Engineer: The target is a conserved plasmid protein from Treponema primitia.

Target sequence: MGYEIRFLDSALEDVDSIIVYLSQFYPSTPQKFLDALERCTVNLKNNPVMYALYPDNPAFRRVVLSDYLVFYKVDEEKSLVEIYRILHGSRNLSQNIPEQGSQ

Starting nanobody, numbered sequentially along the chain: EVQLVESGGGLVQPGGSLRLSCAASGFTNSDASMAWFRQAPGKEREGVSGIDTDSGTTYYADSVKGRFTISSDNAKNTVYLQMNSLRPEDTAVYYCARAKLYGVDSLRLRLYPYWGKGTLVTVSS

This is the structural model for those sequences.
């Protein structure tokens, strides 16, 4: 009876790019990333508000997965979690996630 | 041990039909995004159709829309591909694949770490 999880196309593009990048290293590295992401989606299915609102744009919530950040929204009316982006914890987050005023 | 086992491939005349099956076993999470991919000789592997066994959402490559239907029988951990109005360009090895994630609405090949060994479909007179 949990929420439905849906990855938006932008998030799937992010996953694909991350897998390509991580494949340059030890063969288990992309697998470890996917395992962590899978566990994250199980948590979200059971408790979609488990993770904090993103201060720079509170329309989103943010999960920290090692070096990556998962940005998602909860649609309570549809019982739906939409995963929008999965970004490396880079200094340029504002360029990839629109800022909202914090006031 | 995780396994995906395809069956139902064969030789069929143009305009004919085949139904492929993919039985999944050994997975601890029964819900996943499942897909069919195909590879014709000398070509890259391409996505055909997918289904999310949790939500029942289906998706298709444009080249097969209206001719192929994907479905699942969750009680049997089996996914099916009904292929109608087959054409010579559908000749390929068809692979069943499984994502680690559910909620994946995409035929992006790298999202599918688990693969069967494939079943050959030949459409020829």
């Amino acid at each position: 009876m949990g929420y439905e999880i849906r990855f938006l196309d932008s998030a799937l593009e992010d996953v694909d790019s991350i897998i390509v990048y991580l494949s340059q290293f030890y063969p288990s590295t992309p697998q470890k990333f996917l395992d962590a992401l899978e566990r994250c989606t199980v948590n979200l299915k059971n408790n979609p508000v488990m993770y904090a609102l993103y201060p720079d744009n509170p329309a989103f919530r943010r999960v920290v997965l090692s070096d990556y950040l998962v940005f998602y929204k909860v649609d309570e009316e549809k019982s739906l979690v939409e995963i929008y982006r999965i970004l490396h914890g880079s200094r340029n987050l504002s360029q990839n996630i629109p800022e909202q005023g914090s006031q | 041990e995780v396994q995906l086992v395809e069956s139902g491939g064969g030789l069929v005349q143009p305009g004919g039909s085949l139904r492929l099956s993919c039985a999944a076993s050994g997975f601890t999470n029964s819900d996943a995004s499942m897909a069919w991919f195909r590879q014709a000789p000398g070509k890259e592997r391409e996505g055909v159709s997918g289904i999310d066994t949790d939500s029942g959402t289906t998706y298709y490559a444009d080249s097969v829309k209206g001719r192929f239907t994907i479905s699942s029988d969750n009680a049997k951990n089996t996914v099916y591909l009904q292929m109608n109005s087959l054409r010579p360009e559908d000749t390929a090895v068809y692979y069943c694949a499984r994502a680690k994630l559910y909620g994946v609405d995409s035929l992006r090949l790298r999202l599918y770490p688990y693969w069967g060994k494939g079943t050959l479909v030949t459409v020829s007179s």

Analyst: All structures and binding effects here are computed predictions, not measurements.

Engineer: What does p.Arg110Ile do in the binder's CDR3 loop?

Analyst: It is predicted to bind far more weakly. Arg110 forms a salt bridge with target Asp16 and lies against target Ile19 and Val20. With isoleucine, no reliable binding pose emerges. A hydrophobic side chain alone seems unable to replace arginine's reach and charge, so the starting design stays.

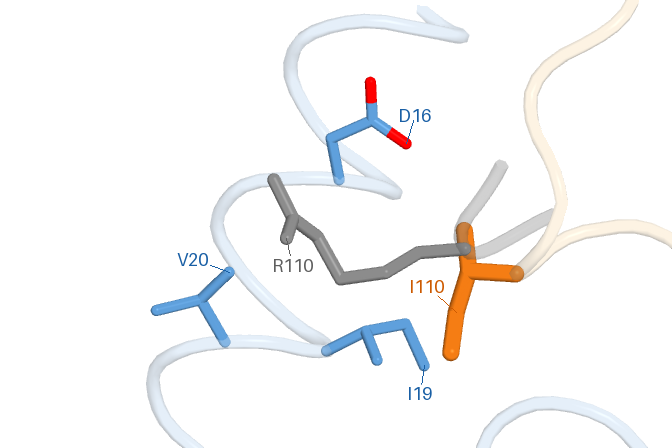
p.Arg110Ile near target Asp16, Ile19 and Val20, with the old side chain gray, the new one orange and target residues blue. In every panel, a dashed line is a polar contact in that particular model; the discussion ignores those that don't recur across predictions.

Engineer: And p.Tyr102Ile, in the same loop?

Analyst: The calculation favors it, and it becomes the running best. Tyr102 contacts target Ile5, Val42 and Lys45 and hydrogen-bonds to the backbone of target Thr41. Isoleucine keeps only Ile5 and Lys45. A compact, branched side chain may fit more easily, but the contacts alone don't explain the gain.

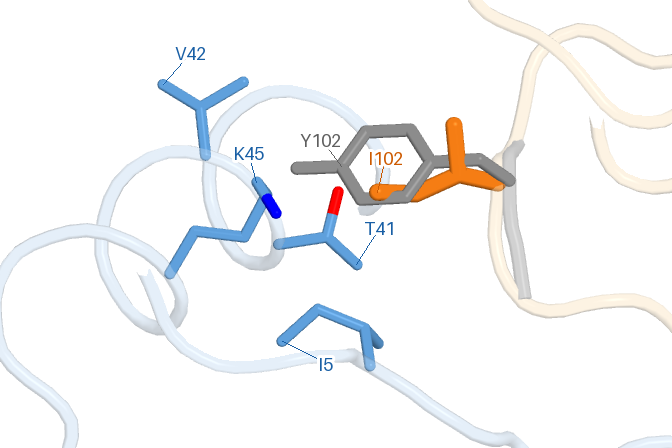
p.Tyr102Ile with target Ile5, Thr41, Val42 and Lys45.

Engineer: What about p.Gly103Val next door?

Analyst: The predicted effect is strongly negative. Gly103 makes a backbone-to-backbone hydrogen bond with target Phe7, and the valine variant cannot be placed with confidence. Such a close approach may leave no room for a side chain, or need a backbone shape that valine resists.

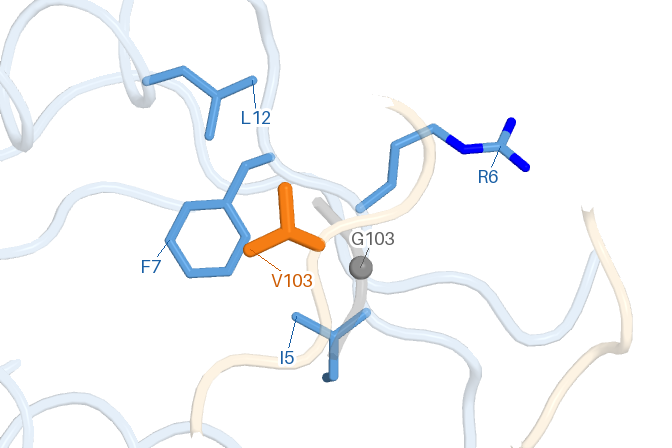
p.Gly103Val beside target Ile5, Arg6, Phe7 and Leu12.

Engineer: How does p.Leu101Tyr/p.Leu111Lys fare?

Analyst: It is far inferior by the score. In the running best, Leu101 sits against target Phe7, Leu37 and Glu38, and Leu111 against target Leu12 and Val15. The variant has no dependable pose. Both mutations bring polar groups to largely hydrophobic surfaces, which is probably costly, though their effects can't be separated.

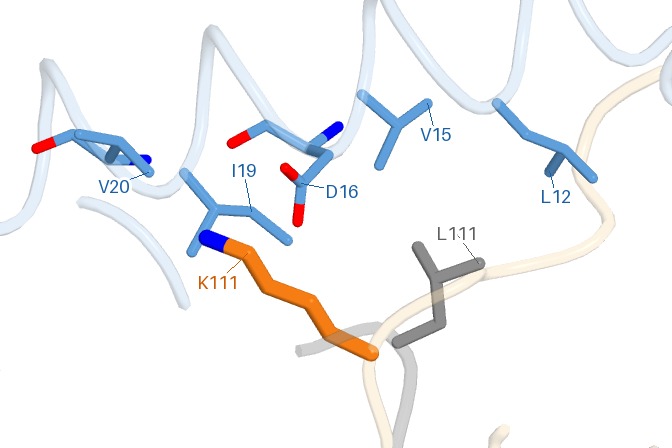
p.Leu111Lys, overlaid on the earlier design's pose, with target Leu12, Val15, Asp16, Ile19 and Val20.

Engineer: What happens with p.Arg108Gly?

Analyst: Binding is predicted to be much weaker. Arg108 forms salt bridges with Asp9 and Glu13 on a target helix, and with glycine the binding arrangement becomes uncertain. Losing a positive charge beside that acidic patch could be responsible, as could a more flexible loop.

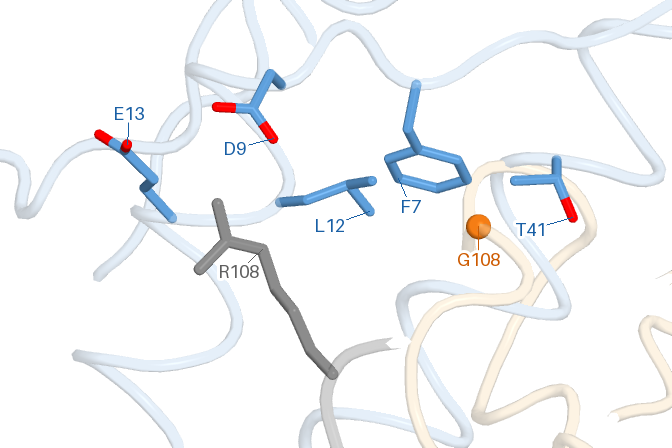
p.Arg108Gly, overlaid on the earlier design's pose, with target Phe7, Asp9, Leu12, Glu13 and Thr41.

Engineer: And p.Leu111Phe?

Analyst: The calculation disfavors it. Phenylalanine keeps leucine's contacts with target Leu12 and Val15 and also reaches Asp16. Binder Arg108 swaps its salt bridge to target Asp9 for one to Asp16, binder Leu101 gains target Leu34, and binder Asn29 loses its hydrogen bond to target Glu38. The larger ring seems to disturb the surrounding fit.

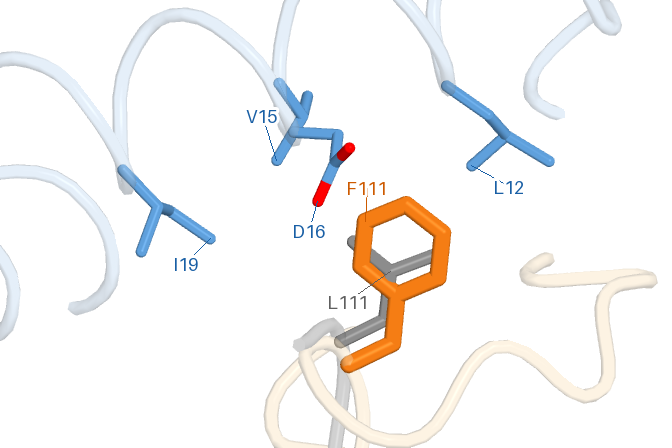
p.Leu111Phe with target Leu12, Val15, Asp16 and Ile19.

Engineer: What does p.Ser106Arg/p.Tyr114Trp give?

Analyst: This variant is predicted to bind more weakly. Ser106 only grazes target Leu12, whereas arginine rests against it and forms a salt bridge with target Asp9. Neither aromatic residue at binder position 114 makes a lasting contact, and the hydrogen bond from binder Asn29 to target Glu38 disappears. Neither mutation can be singled out, but an added salt bridge evidently guarantees no gain.

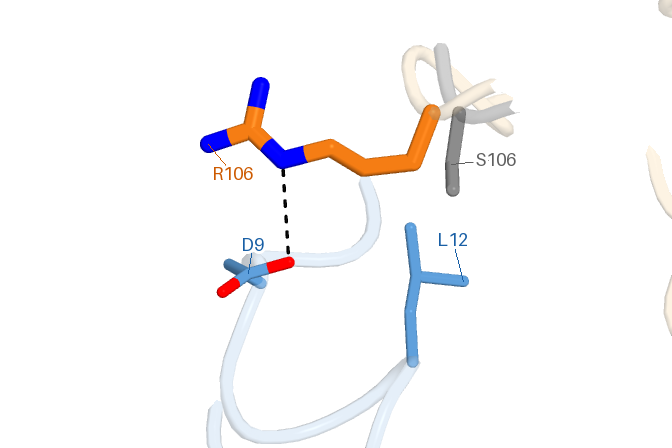
p.Ser106Arg with target Asp9 and Leu12.

Engineer: How about p.Arg108Lys?

Analyst: The predicted effect is roughly neutral, and the running best keeps arginine. Lysine loses the salt bridges to target Asp9 and Glu13 and merely brushes Glu13, while binder Asp105 comes near the like-charged Asp9. Those bridges therefore look dispensable. Taken with the glycine result, this suggests that a long, positive side chain is what matters here.

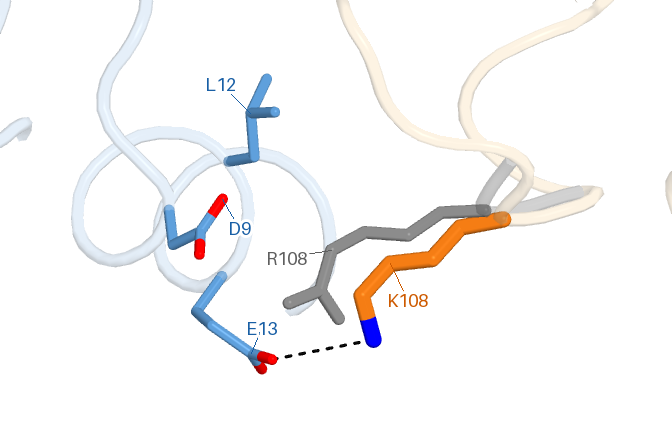
p.Arg108Lys with target Asp9, Leu12 and Glu13.

Engineer: What comes of p.Leu101Phe?

Analyst: It is predicted to bind more tightly and joins Ile102 in the running best. Phenylalanine retains target Phe7, Leu37 and Glu38 and extends to target Leu34 and Thr41, while binder Lys100 settles against Glu38. The broad nonpolar ring probably fills the space between the target's strand and helix better than leucine does.

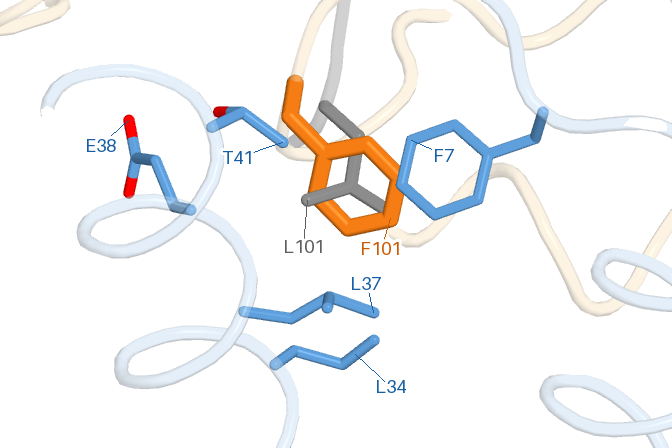
p.Leu101Phe with target Phe7, Leu34, Leu37, Glu38 and Thr41.

Engineer: And p.Lys100Gly/p.Arg110Asn?

Analyst: That pair is inferior by the score. Lys100 contacts target Leu34, Asp35 and Glu38, with a salt bridge to Asp35, while glycine hardly reaches Glu38. Asn110 keeps target Ile19 but gives up Val20 and the Asp16 salt bridge.

The binder also shifts. Its Arg98 pairs with target Glu38, its Phe101 leaves target Phe7 and picks up Ile5 and Lys45, and its Asn29 and Ser55 lose target Glu38 and Glu4, respectively. Losing Arg110 is a plausible cause, given the isoleucine result, but this variant doesn't isolate it.

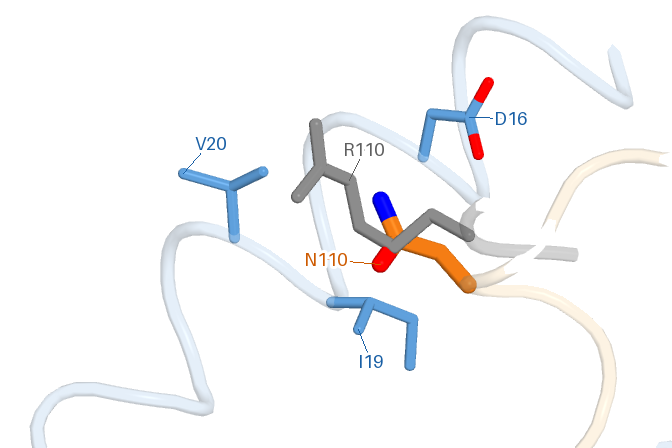
p.Arg110Asn with target Asp16, Ile19 and Val20.

Engineer: What is the effect of p.Phe101His/p.Arg108Asn?

Analyst: It is heavily disfavored by the calculation. A polar ring replaces the phenylalanine lying among target Phe7, Leu34 and Leu37, and a short neutral amide replaces the arginine paired with target Asp9 and Glu13. No trustworthy pose results, and either change could be the cause.

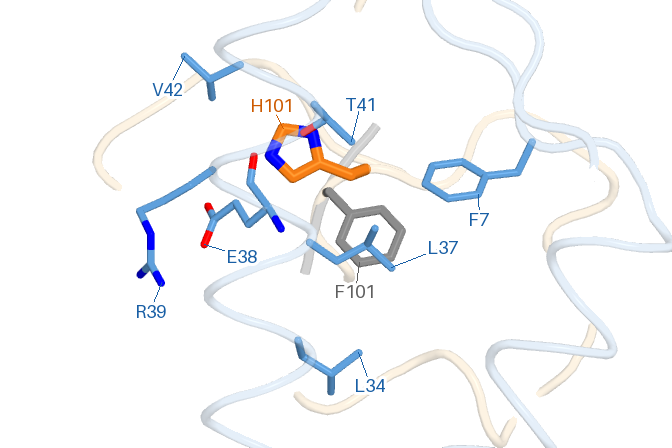
p.Phe101His, overlaid on the earlier design's pose, with target residues including Phe7, Leu34, Leu37, Glu38 and Thr41.

Engineer: And p.Phe101Lys?

Analyst: Predicted binding is far weaker. Phenylalanine's packing against target Phe7, Leu34, Leu37, Glu38 and Thr41 gives way to an ill-defined complex. Although Glu38 is acidic, the site is mostly nonpolar, and burying a charge there is probably expensive.

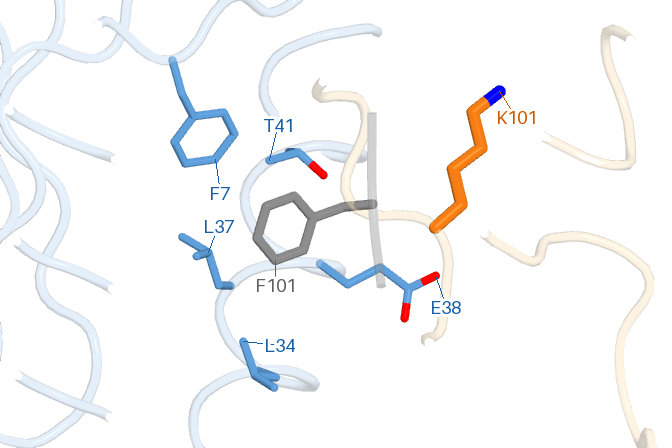
p.Phe101Lys with target Phe7, Leu34, Leu37, Glu38 and Thr41.

Engineer: How does p.Asn29Lys/p.Lys100Asn do, changing both CDR1 and CDR3?

Analyst: It is about level by the score, so neither mutation is kept. Binder position 29 trades its hydrogen bond to target Glu38 for packing against target Val42. Asn100 still touches Glu38 but loses target Leu34 and the Asp35 salt bridge. Either those contacts contribute little or the changes offset each other.

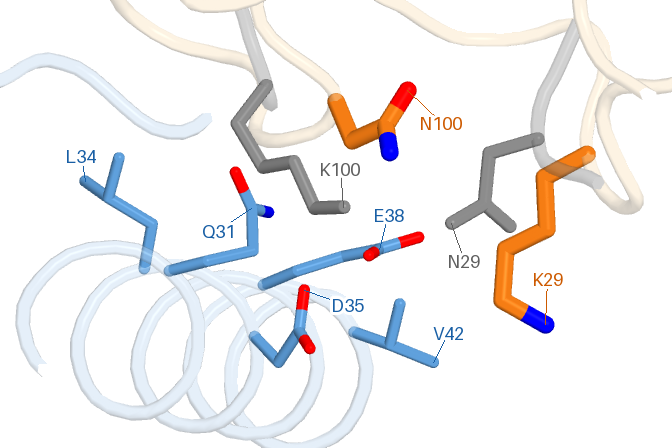
p.Asn29Lys/p.Lys100Asn with target Gln31, Leu34, Asp35, Glu38 and Val42.

Engineer: What about p.Asp105Leu?

Analyst: The predicted effect is large and negative. Asp105 makes only glancing contact with target Leu12, yet the leucine variant finds no convincing pose. The contacts don't explain this, though aspartate may help the loop hold its shape.

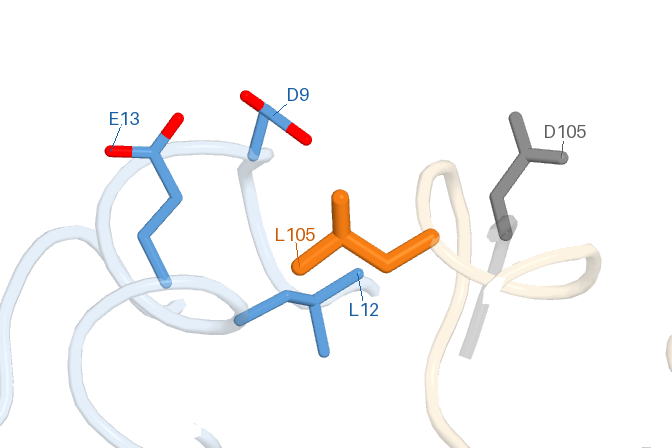
p.Asp105Leu, overlaid on the earlier design's pose, with target Asp9, Leu12 and Glu13.

Engineer: What does p.Phe101Asn do?

Analyst: The calculation strongly disfavors it. Without the ring that spans target Phe7, Leu34 and Leu37, the binder's placement is unresolved. Asparagine is likely too small and polar for this patch, in line with lysine's poor showing.

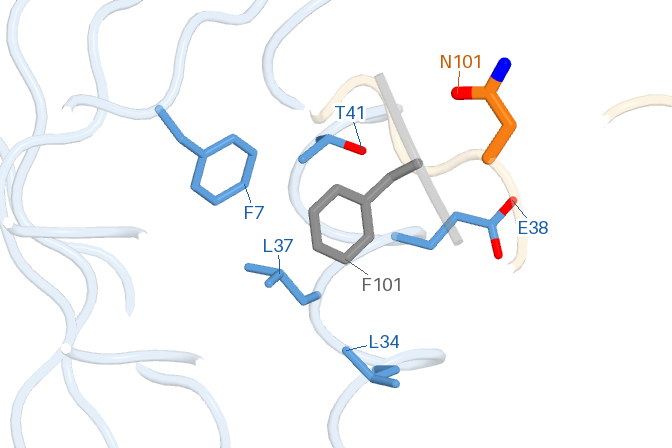
p.Phe101Asn with target Phe7, Leu34, Leu37, Glu38 and Thr41.

Engineer: And p.Ala99Ser/p.Lys100Gly?

Analyst: This variant is superior by the score and becomes the running best. Binder position 99 has no stable target contact before or after. Gly100 gives up the salt bridge to target Asp35 and only skims Leu34 and Glu38. Meanwhile, binder Arg98 gains a salt bridge to target Glu38, and binder Phe101 reaches target Leu12 and Val15, as binder Val104 leaves Leu12.

The loop may be settling into a closer fit, though neither mutation can take sole credit. Gly100 also appears in the disfavored variant with Asn110, so its company matters.

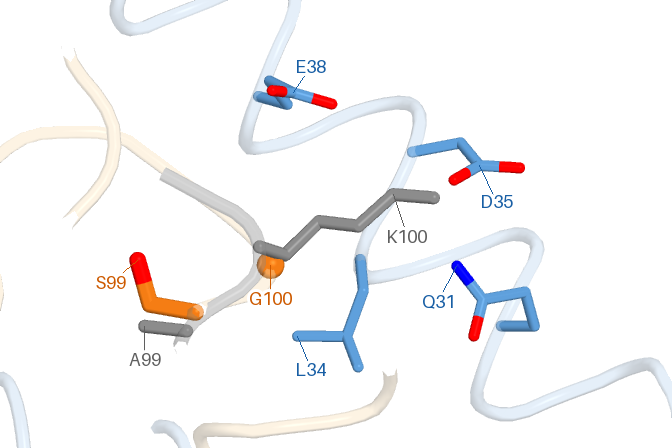
p.Ala99Ser/p.Lys100Gly with target Gln31, Leu34, Asp35 and Glu38.

Engineer: Which design is best overall?

Analyst: The one carrying p.Ala99Ser/p.Lys100Gly/p.Leu101Phe/p.Tyr102Ile. It is predicted to bind far more tightly than the start, with a confidently modelled interface.

Final sequence: EVQLVESGGGLVQPGGSLRLSCAASGFTNSDASMAWFRQAPGKEREGVSGIDTDSGTTYYADSVKGRFTISSDNAKNTVYLQMNSLRPEDTAVYYCARSGFIGVDSLRLRLYPYWGKGTLVTVSS

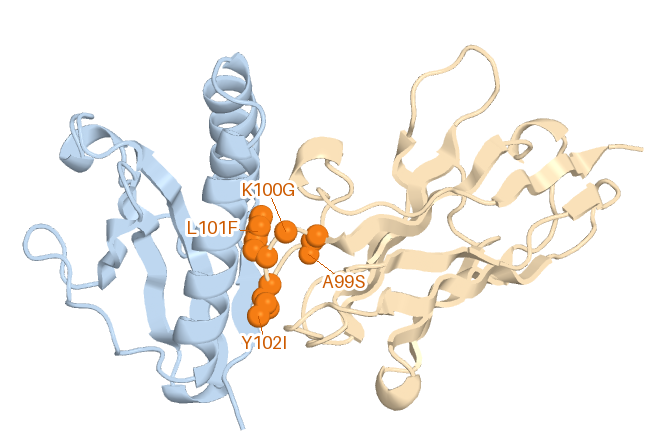
The final complex, with the target pale blue, the binder pale orange and side chains that differ from the start as orange spheres.

Engineer: What does this target want from a binder?

Analyst: The predictions favor a CDR3 with a hydrophobic center and charged edges. Phenylalanine is the best residue tried at binder position 101, where it meets target Phe7, Leu12, Val15, Leu34, Leu37 and Glu38. Nearby, aliphatic side chains do better than the aromatic ones tried: Ile102 against target Ile5, Thr41, Val42 and Lys45, and Leu111 against target Leu12 and Val15.

Around that center, long positive side chains face the target's acids. Arg110 pairs with target Asp16, Arg98 with target Glu38, and Arg108, where lysine does about as well, with target Asp9 and Glu13. Position 100 needs no charge, and glycine is favored there alongside Ser99. Supporting contacts run from binder Asn29, Asp54, Ser55, Pro113 and Tyr114 to target Glu38, Lys45, Glu4, Leu34 and Gln31, respectively.

The calculations argue against polar or charged residues at binder position 101, a bulky ring at 111, and removing the positive charge at 108 or 110. They also favor keeping binder Gly103 and Asp105, where larger hydrophobic replacements fare very poorly even though the originals offer little side-chain contact.